User: The target is a metalloendopeptidase from Euacanthomorphacea.

Target sequence: MVSLLLMLLLGLCNAQEDHGPDNETSEGHSDEDISTTILRMNNGSTDFLLEGDMIIPTTRNAMKCYSQKYSCLWPKSANGKVEIPFIIKSSYTNNERSTILRAMRDIESKTCIRYIPYTSQRGYLTIEPRFGCATIFGYVGSKQVLSLMKNGCVVHGIVQHELLHVLGFHHEHNRSDRDQYIRINWENIQDHAISNFQKRDTNNLDTRYDYSSVTHYGRTSFGKQSAETITPIPDSSTVIGQRKGLSKTDIVKINRLYKCRR

Starting nanobody, numbered sequentially like the target: QVQLQESGGGLVQAGGSLRLSCAKSGRTFFIEAMGWFRQAPGKEREFVAAIDWDGGSTNYADSVKGRFTILRDKGMNTAYLQMNSLEPEDTAVYYCAASFVESFDEKRFDFWGQGTQVTVSS

Predicted starting complex, target first:
Amino acid sequence: MVSLLLMLLLGLCNAQEDHGPDNETSEGHSDEDISTTILRMNNGSTDFLLEGDMIIPTTRNAMKCYSQKYSCLWPKSANGKVEIPFIIKSSYTNNERSTILRAMRDIESKTCIRYIPYTSQRGYLTIEPRFGCATIFGYVGSKQVLSLMKNGCVVHGIVQHELLHVLGFHHEHNRSDRDQYIRINWENIQDHAISNFQKRDTNNLDTRYDYSSVTHYGRTSFGKQSAETITPIPDSSTVIGQRKGLSKTDIVKINRLYKCRR
Amino acid sequence: QVQLQESGGGLVQAGGSLRLSCAKSGRTFFIEAMGWFRQAPGKEREFVAAIDWDGGSTNYADSVKGRFTILRDKGMNTAYLQMNSLEPEDTAVYYCAASFVESFDEKRFDFWGQGTQVTVSS
Repeated sequence: MVSLLLMLLLGLCNAQEDHGPDNETSEGHSDEDISTTILRMNNGSTDFLLEGDMIIPTTRNAMKCYSQKYSCLWPKSANGKVEIPFIIKSSYTNNERSTILRAMRDIESKTCIRYIPYTSQRGYLTIEPRFGCATIFGYVGSKQVLSLMKNGCVVHGIVQHELLHVLGFHHEHNRSDRDQYIRINWENIQDHAISNFQKRDTNNLDTRYDYSSVTHYGRTSFGKQSAETITPIPDSSTVIGQRKGLSKTDIVKINRLYKCRR
Repeated sequence: QVQLQESGGGLVQAGGSLRLSCAKSGRTFFIEAMGWFRQAPGKEREFVAAIDWDGGSTNYADSVKGRFTILRDKGMNTAYLQMNSLEPEDTAVYYCAASFVESFDEKRFDFWGQGTQVTVSS
């Protein structure tokens, strides 16, 4: 019989006070994967949210970067790091601010990304409690918003998911090679969401398909009556839709894209 | 989708005033700027005024500075263009626009209204 101890060990990431099995998930729908929570939090937005949570401005520079295999990247500084100036709006509580900062520090510790206080830089990230969990995609060279709505979006894994979009990563399930690893059950997808499953012409950075990516949709994302929209292949029992944060492959992809000492 | 609906255009005599309104429909949480552009017959569309949605900073074309005022009401999701001391040269179709990024460059506006006609008679 698989013991309660094994469940507790799997739940230790970023958690801490463990007073029950797998209690490290934030408030809300405790068994939801990251992508399902994001999509639920974004329900009711009339902004066009590509793949459920990304905004790509129609400006000439942003469209140019998006239409090539490489995203517009945050520039490297002379010190060899990728410095991202940021603001966290003061309307967040101390706990919410700490959650956001810890998610950023985890990325910093594993990559050459460095989040620095905004002063006067032209391009910067502003983290604000607007509607939903959504962001301007990539680097646009001016003020760009990451929305983390209170009471749902300020969760370690969600923050890291959205920060990957800020760094220029699309969702894993839309990789150019995804059809070798997952089947899309088109008949089960809600009519308005069909475009969220279209493959993209991606640079996969010589990484294998990552079922555990923080940006991978779960099995029932956008499903009619919770039907499966994504089935892993060849093994349909492969786990997708994680609740934790950056996978090892997510970190490798950041380091390769930004050429962080590898 | 964000939709922009202009209103308040019409016919006015020189020296008169008009107030244009532009309402954003829906829950539009990523707009950083709104602005007004105009196009006279046979001419290129030109910038008139813009406002940063959050901070309220404004910018105006030289030809309207001192006569036109851009305002926004965040609670009503509406931008306004108060046009005073109108001249026949102000005759144009006026377009409301909105942007995901702070900018006053026409190329950086992402959404456009249908336009409203302003005609200034002498």

All structures and binding effects here are model predictions, not experimental findings.

Does Phe100→Tyr strengthen the binder's hold on the target?

Reply: Yes, predicted binding is much stronger. In CDR3, Phe100 packs against the target's Ile55 and Pro57. Tyrosine keeps the Ile55 contact and adds hydrogen bonds to the target's Asp47 and Phe48 backbone, so its hydroxyl probably satisfies polar groups that phenylalanine cannot. The edit joins the baseline.

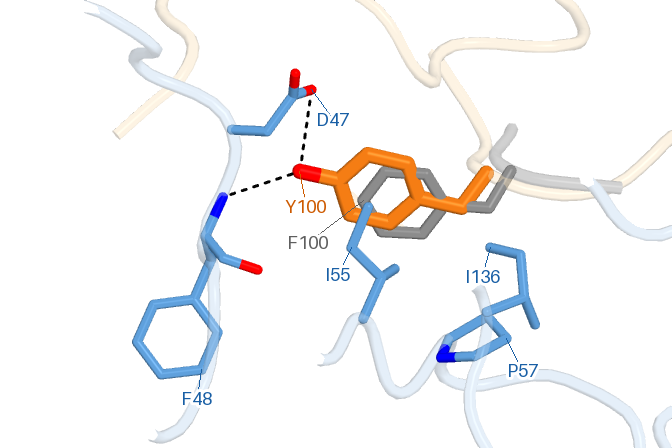
Phe100→Tyr near target Asp47, Phe48, Ile55 and Pro57, with the old side chain gray, the new one orange and target residues blue. The close-ups each come from a single predicted structure, whose polar contacts are dashed; the text goes by what most predictions agree on, which may be fewer bonds.

User: Would Glu32→Leu be a gain or a loss?

Reply: A predicted gain. In CDR1, Glu32 forms salt bridges with the target's Arg130 and Lys143, whereas leucine packs against Lys143 and Val145. Covering the valine and the lysine's hydrocarbon stem may be worth more than pairing charges, which costs bound water. The baseline now carries Tyr100 and Leu32.

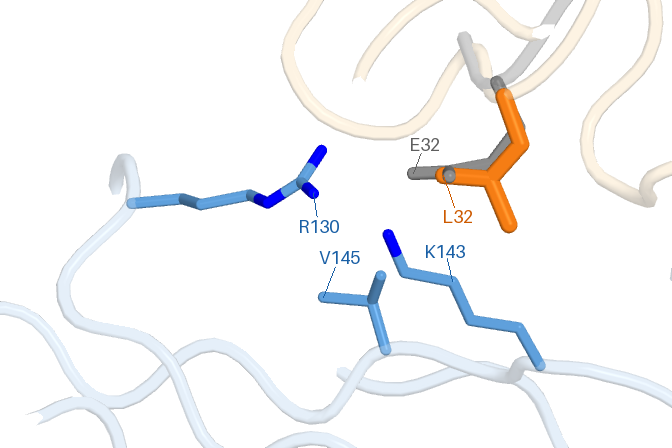
Glu32→Leu beside target Arg130, Lys143 and Val145.

User: Suppose the next step introduces Val101→Arg. What happens to binding?

Reply: It would probably weaken sharply. CDR3's Val101 rests on the target's Pro57 and Val140. Arginine still touches Pro57, but trades packing on Val140 for a hydrogen bond to its backbone. A long, charged side chain seems a poor match for this nonpolar spot, and valine stays.

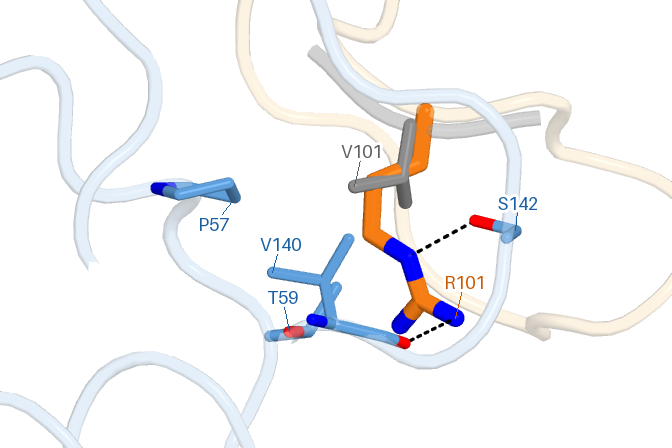
Val101→Arg with target Pro57, Thr59, Val140 and Ser142.

User: If the Tyr100→Trp variant were made, would it lose grip?

Reply: Yes, its predicted grip loosens greatly. The model cannot place this variant reliably, so its contacts are unknown. Tryptophan may be too bulky, and it lacks the hydroxyl that tyrosine can offer the target's Asp47 and Phe48.

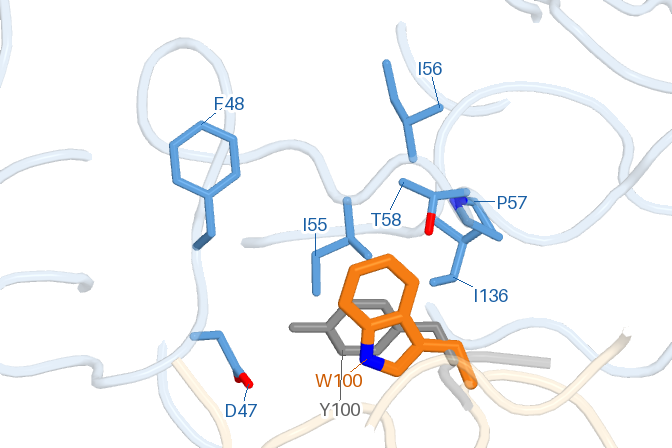
Tyr100→Trp among target Asp47, Phe48, Ile55 and Pro57.

User: Does Leu32→Ser strengthen the hold?

Reply: No, predicted binding gets weaker. Serine makes no lasting contact where leucine covers the target's Lys143 and Val145. The binder also loses Asp54's salt bridge to Lys143 and Tyr100's contacts with Asp47. Together with the glutamate result, this suggests that position 32 needs nonpolar bulk.

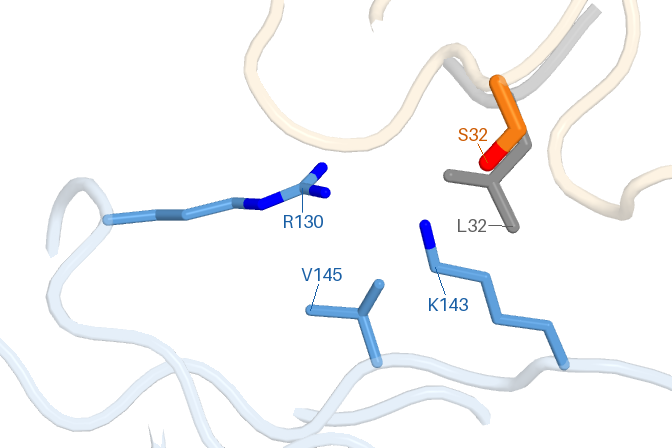
Leu32→Ser beside target Arg130, Lys143 and Val145.

User: Would Phe30→Ile be a gain or a loss?

Reply: A large predicted loss. CDR1's Phe30 nestles among the target's Asp47, Ile55, Ala134, Val145 and Ser147. Isoleucine keeps Ile55 and Val145, but exchanges the others for Thr135 and Ile136. The binder's Tyr100 also loses its bond to the Phe48 backbone. A branched side chain apparently sits differently here than a flat ring.

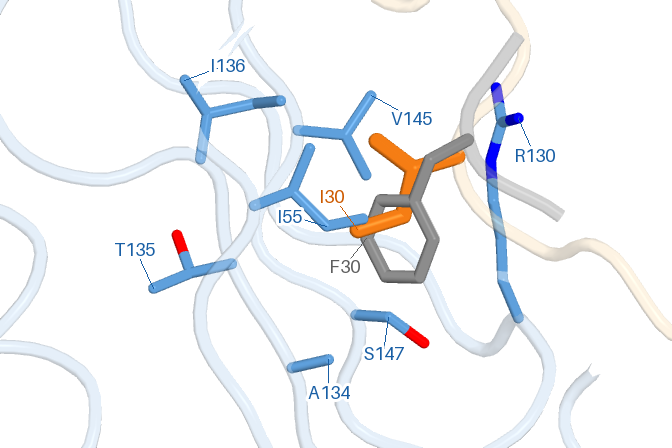
Phe30→Ile among target Ile55, Ala134, Thr135, Ile136, Val145 and Ser147.

User: Suppose Asp54→Thr is introduced. What happens?

Reply: Binding would probably weaken. In CDR2, Asp54 forms salt bridges with the target's Arg130 and Lys143, though it also lies near the like-charged Glu128. Threonine removes that repulsion but offers only a hydrogen bond to Lys143. Even with the binder's Glu102 now pairing with that lysine, the lost attraction appears to matter more.

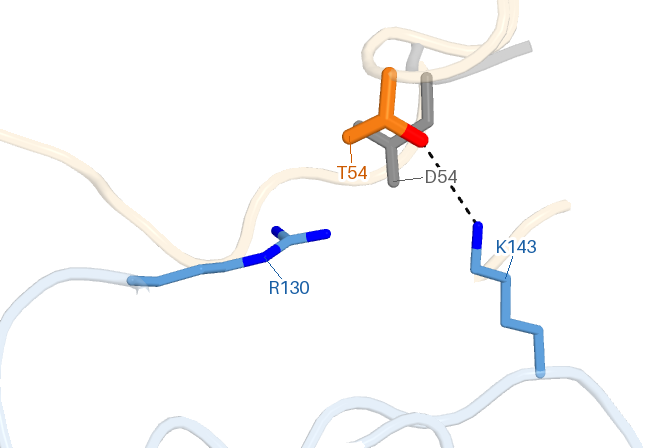
Asp54→Thr facing target Arg130 and Lys143.

User: If the Phe30→Leu variant were made, would it lose grip?

Reply: Yes, its grip is expected to loosen. Leucine touches the target's Asp47 and Ile55, and its backbone bonds to Asp47, but it misses Ala134, Val145 and Ser147. The binder's Asp54 and Glu102 also lose contacts with Lys143. Leucine seems to fill only part of the ring's space.

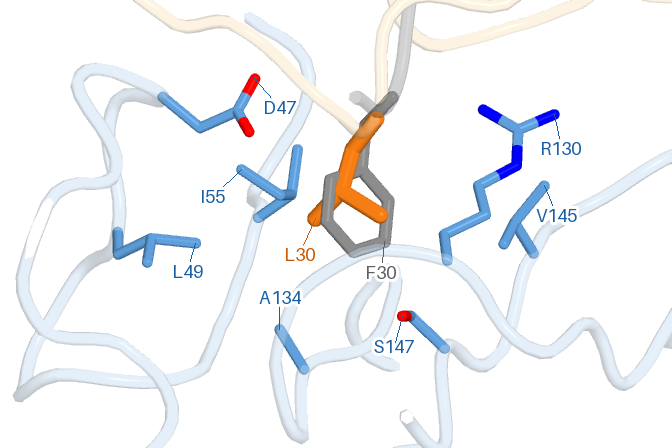
Phe30→Leu among target Asp47, Ile55, Ala134, Val145 and Ser147.

User: Does Gly26→His strengthen the hold?

Reply: Yes, predicted binding is stronger. In CDR1, Gly26 only grazes the target's Thr46, while His26 hydrogen-bonds to it through its own backbone. The histidine ring has no evident partner, so the benefit may come from replacing a flexible glycine and steadying the loop. His26 joins Tyr100 and Leu32 in the baseline.

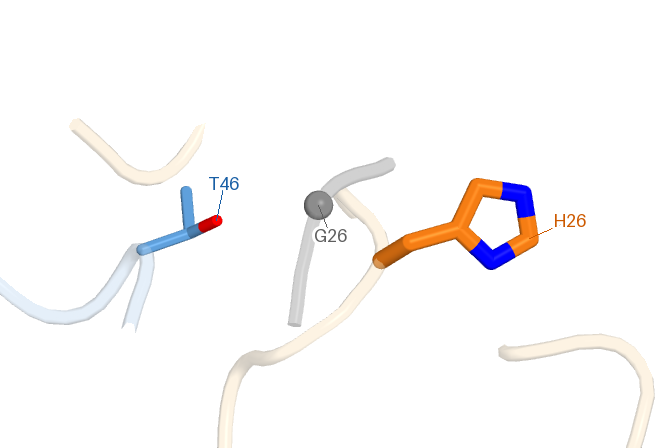
Gly26→His next to target Thr46.

User: Would Phe29→Leu be a gain or a loss?

Reply: A large loss, by the prediction. CDR1's Phe29 packs on the target's Ser45 and Phe131, and its backbone bonds to Asp47 and Arg130. Leucine keeps those bonds and the Phe131 contact, swapping Ser45 for Arg130. So small a shift hardly explains the drop, though ring-to-ring packing with Phe131 may matter.

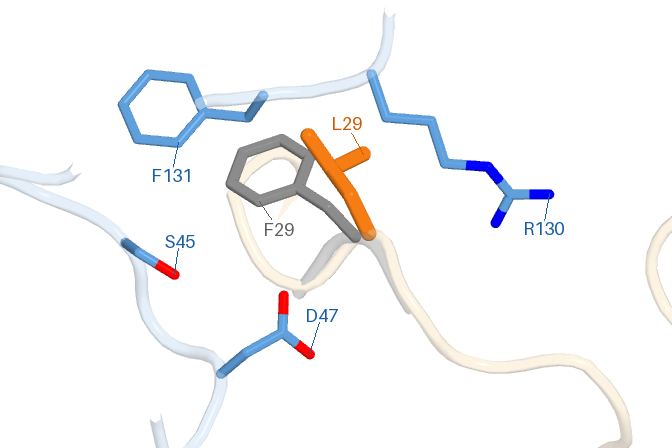
Phe29→Leu with target Ser45, Asp47, Arg130 and Phe131.

User: Suppose Asp110→Ser is introduced. What happens?

Reply: Probably little change at all. CDR3's Asp110 touches the target's Pro57 and hydrogen-bonds to Thr58, which serine merely brushes. Meanwhile, the binder's Gln1 and Val2 gain backbone bonds to the target's Thr46. Either these compensate or the aspartate contributes little. The baseline keeps Asp110.

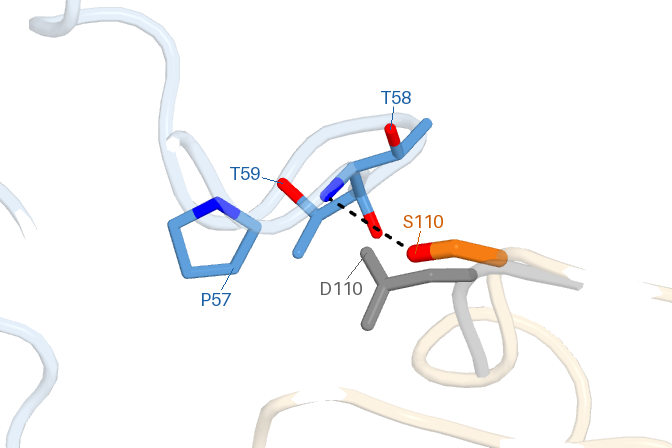
Asp110→Ser near target Pro57, Thr58 and Thr59.

User: If the Phe30→Val variant were made, would it lose grip?

Reply: Yes, the predicted loss is large, and no dependable binding arrangement emerges. Valine is plausibly too short to span the target's Ile55, Ala134 and Val145 as the ring does.

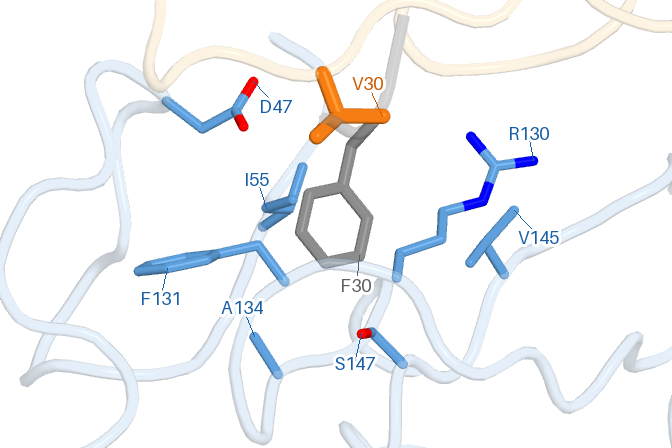
Phe30→Val laid onto the baseline's pose, near target Ile55, Ala134, Val145 and Ser147.

User: Does Ile31→Lys strengthen the hold?

Reply: No, predicted binding gets much weaker, and the variant's placement is uncertain. CDR1's Ile31 scarcely touches the target's Arg130, so lost contacts explain little. Lysine might repel that arginine, or isoleucine might help shape the loop.

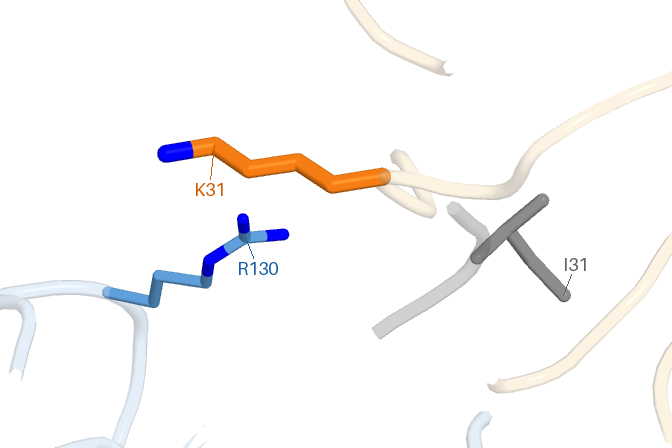
Ile31→Lys laid onto the baseline's pose, beside target Arg130.

User: Would Phe30→Met be a gain or a loss?

Reply: A large predicted loss. Methionine reaches every target residue that phenylalanine does, plus Thr135, and adds a backbone bond to Asp47. The contacts therefore do not explain the result. Since isoleucine, leucine and valine also fall short, the ring's rigid, flat shape probably counts for more than nonpolar character alone.

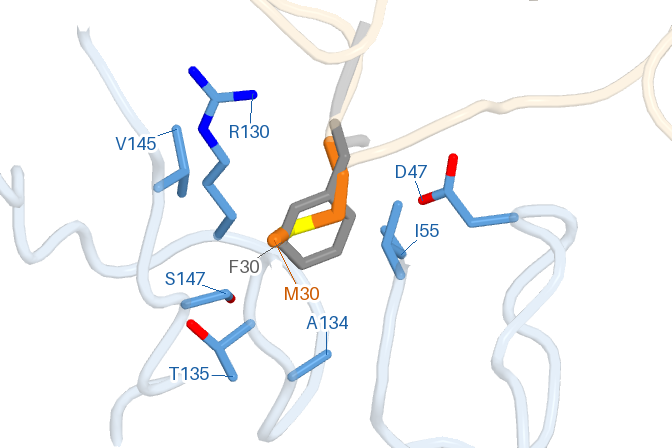
Phe30→Met among target Asp47, Ile55, Ala134, Thr135, Val145 and Ser147.

User: Which design is best overall?

Reply: The one carrying Gly26→His + Glu32→Leu + Phe100→Tyr. It is predicted to bind far better than the start, with a confidently modelled interface.

Final sequence: QVQLQESGGGLVQAGGSLRLSCAKSHRTFFILAMGWFRQAPGKEREFVAAIDWDGGSTNYADSVKGRFTILRDKGMNTAYLQMNSLEPEDTAVYYCAASYVESFDEKRFDFWGQGTQVTVSS

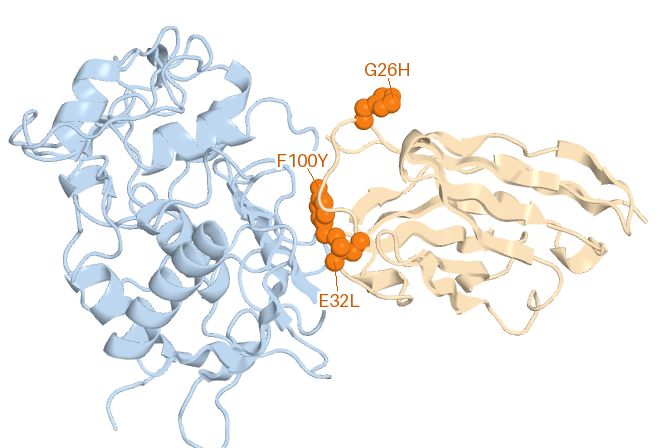
The final complex, with the target pale blue, the binder pale orange and the changed side chains as orange spheres.

User: What does this target want from a binder?

Reply: The predictions favor an interface centered on CDR1, with phenylalanine at binder position 29 against the target's Phe131, and at 30 against Ile55, Ala134 and Val145. They favor leucine at 32 over the target's Lys143 and Val145, and histidine over glycine at 26, where the backbone meets Thr46.

Elsewhere, they favor tyrosine at 100 to bond with the target's Asp47, a compact nonpolar valine at 101 against Val140, and a negative charge at 54 facing Arg130 and Lys143. Position 110 appears more tolerant.

They argue against aliphatic replacements for the rings at 29 and 30, tryptophan at 100, serine or glutamate at 32, a neutral threonine at 54, and positive charges at 31 or 101.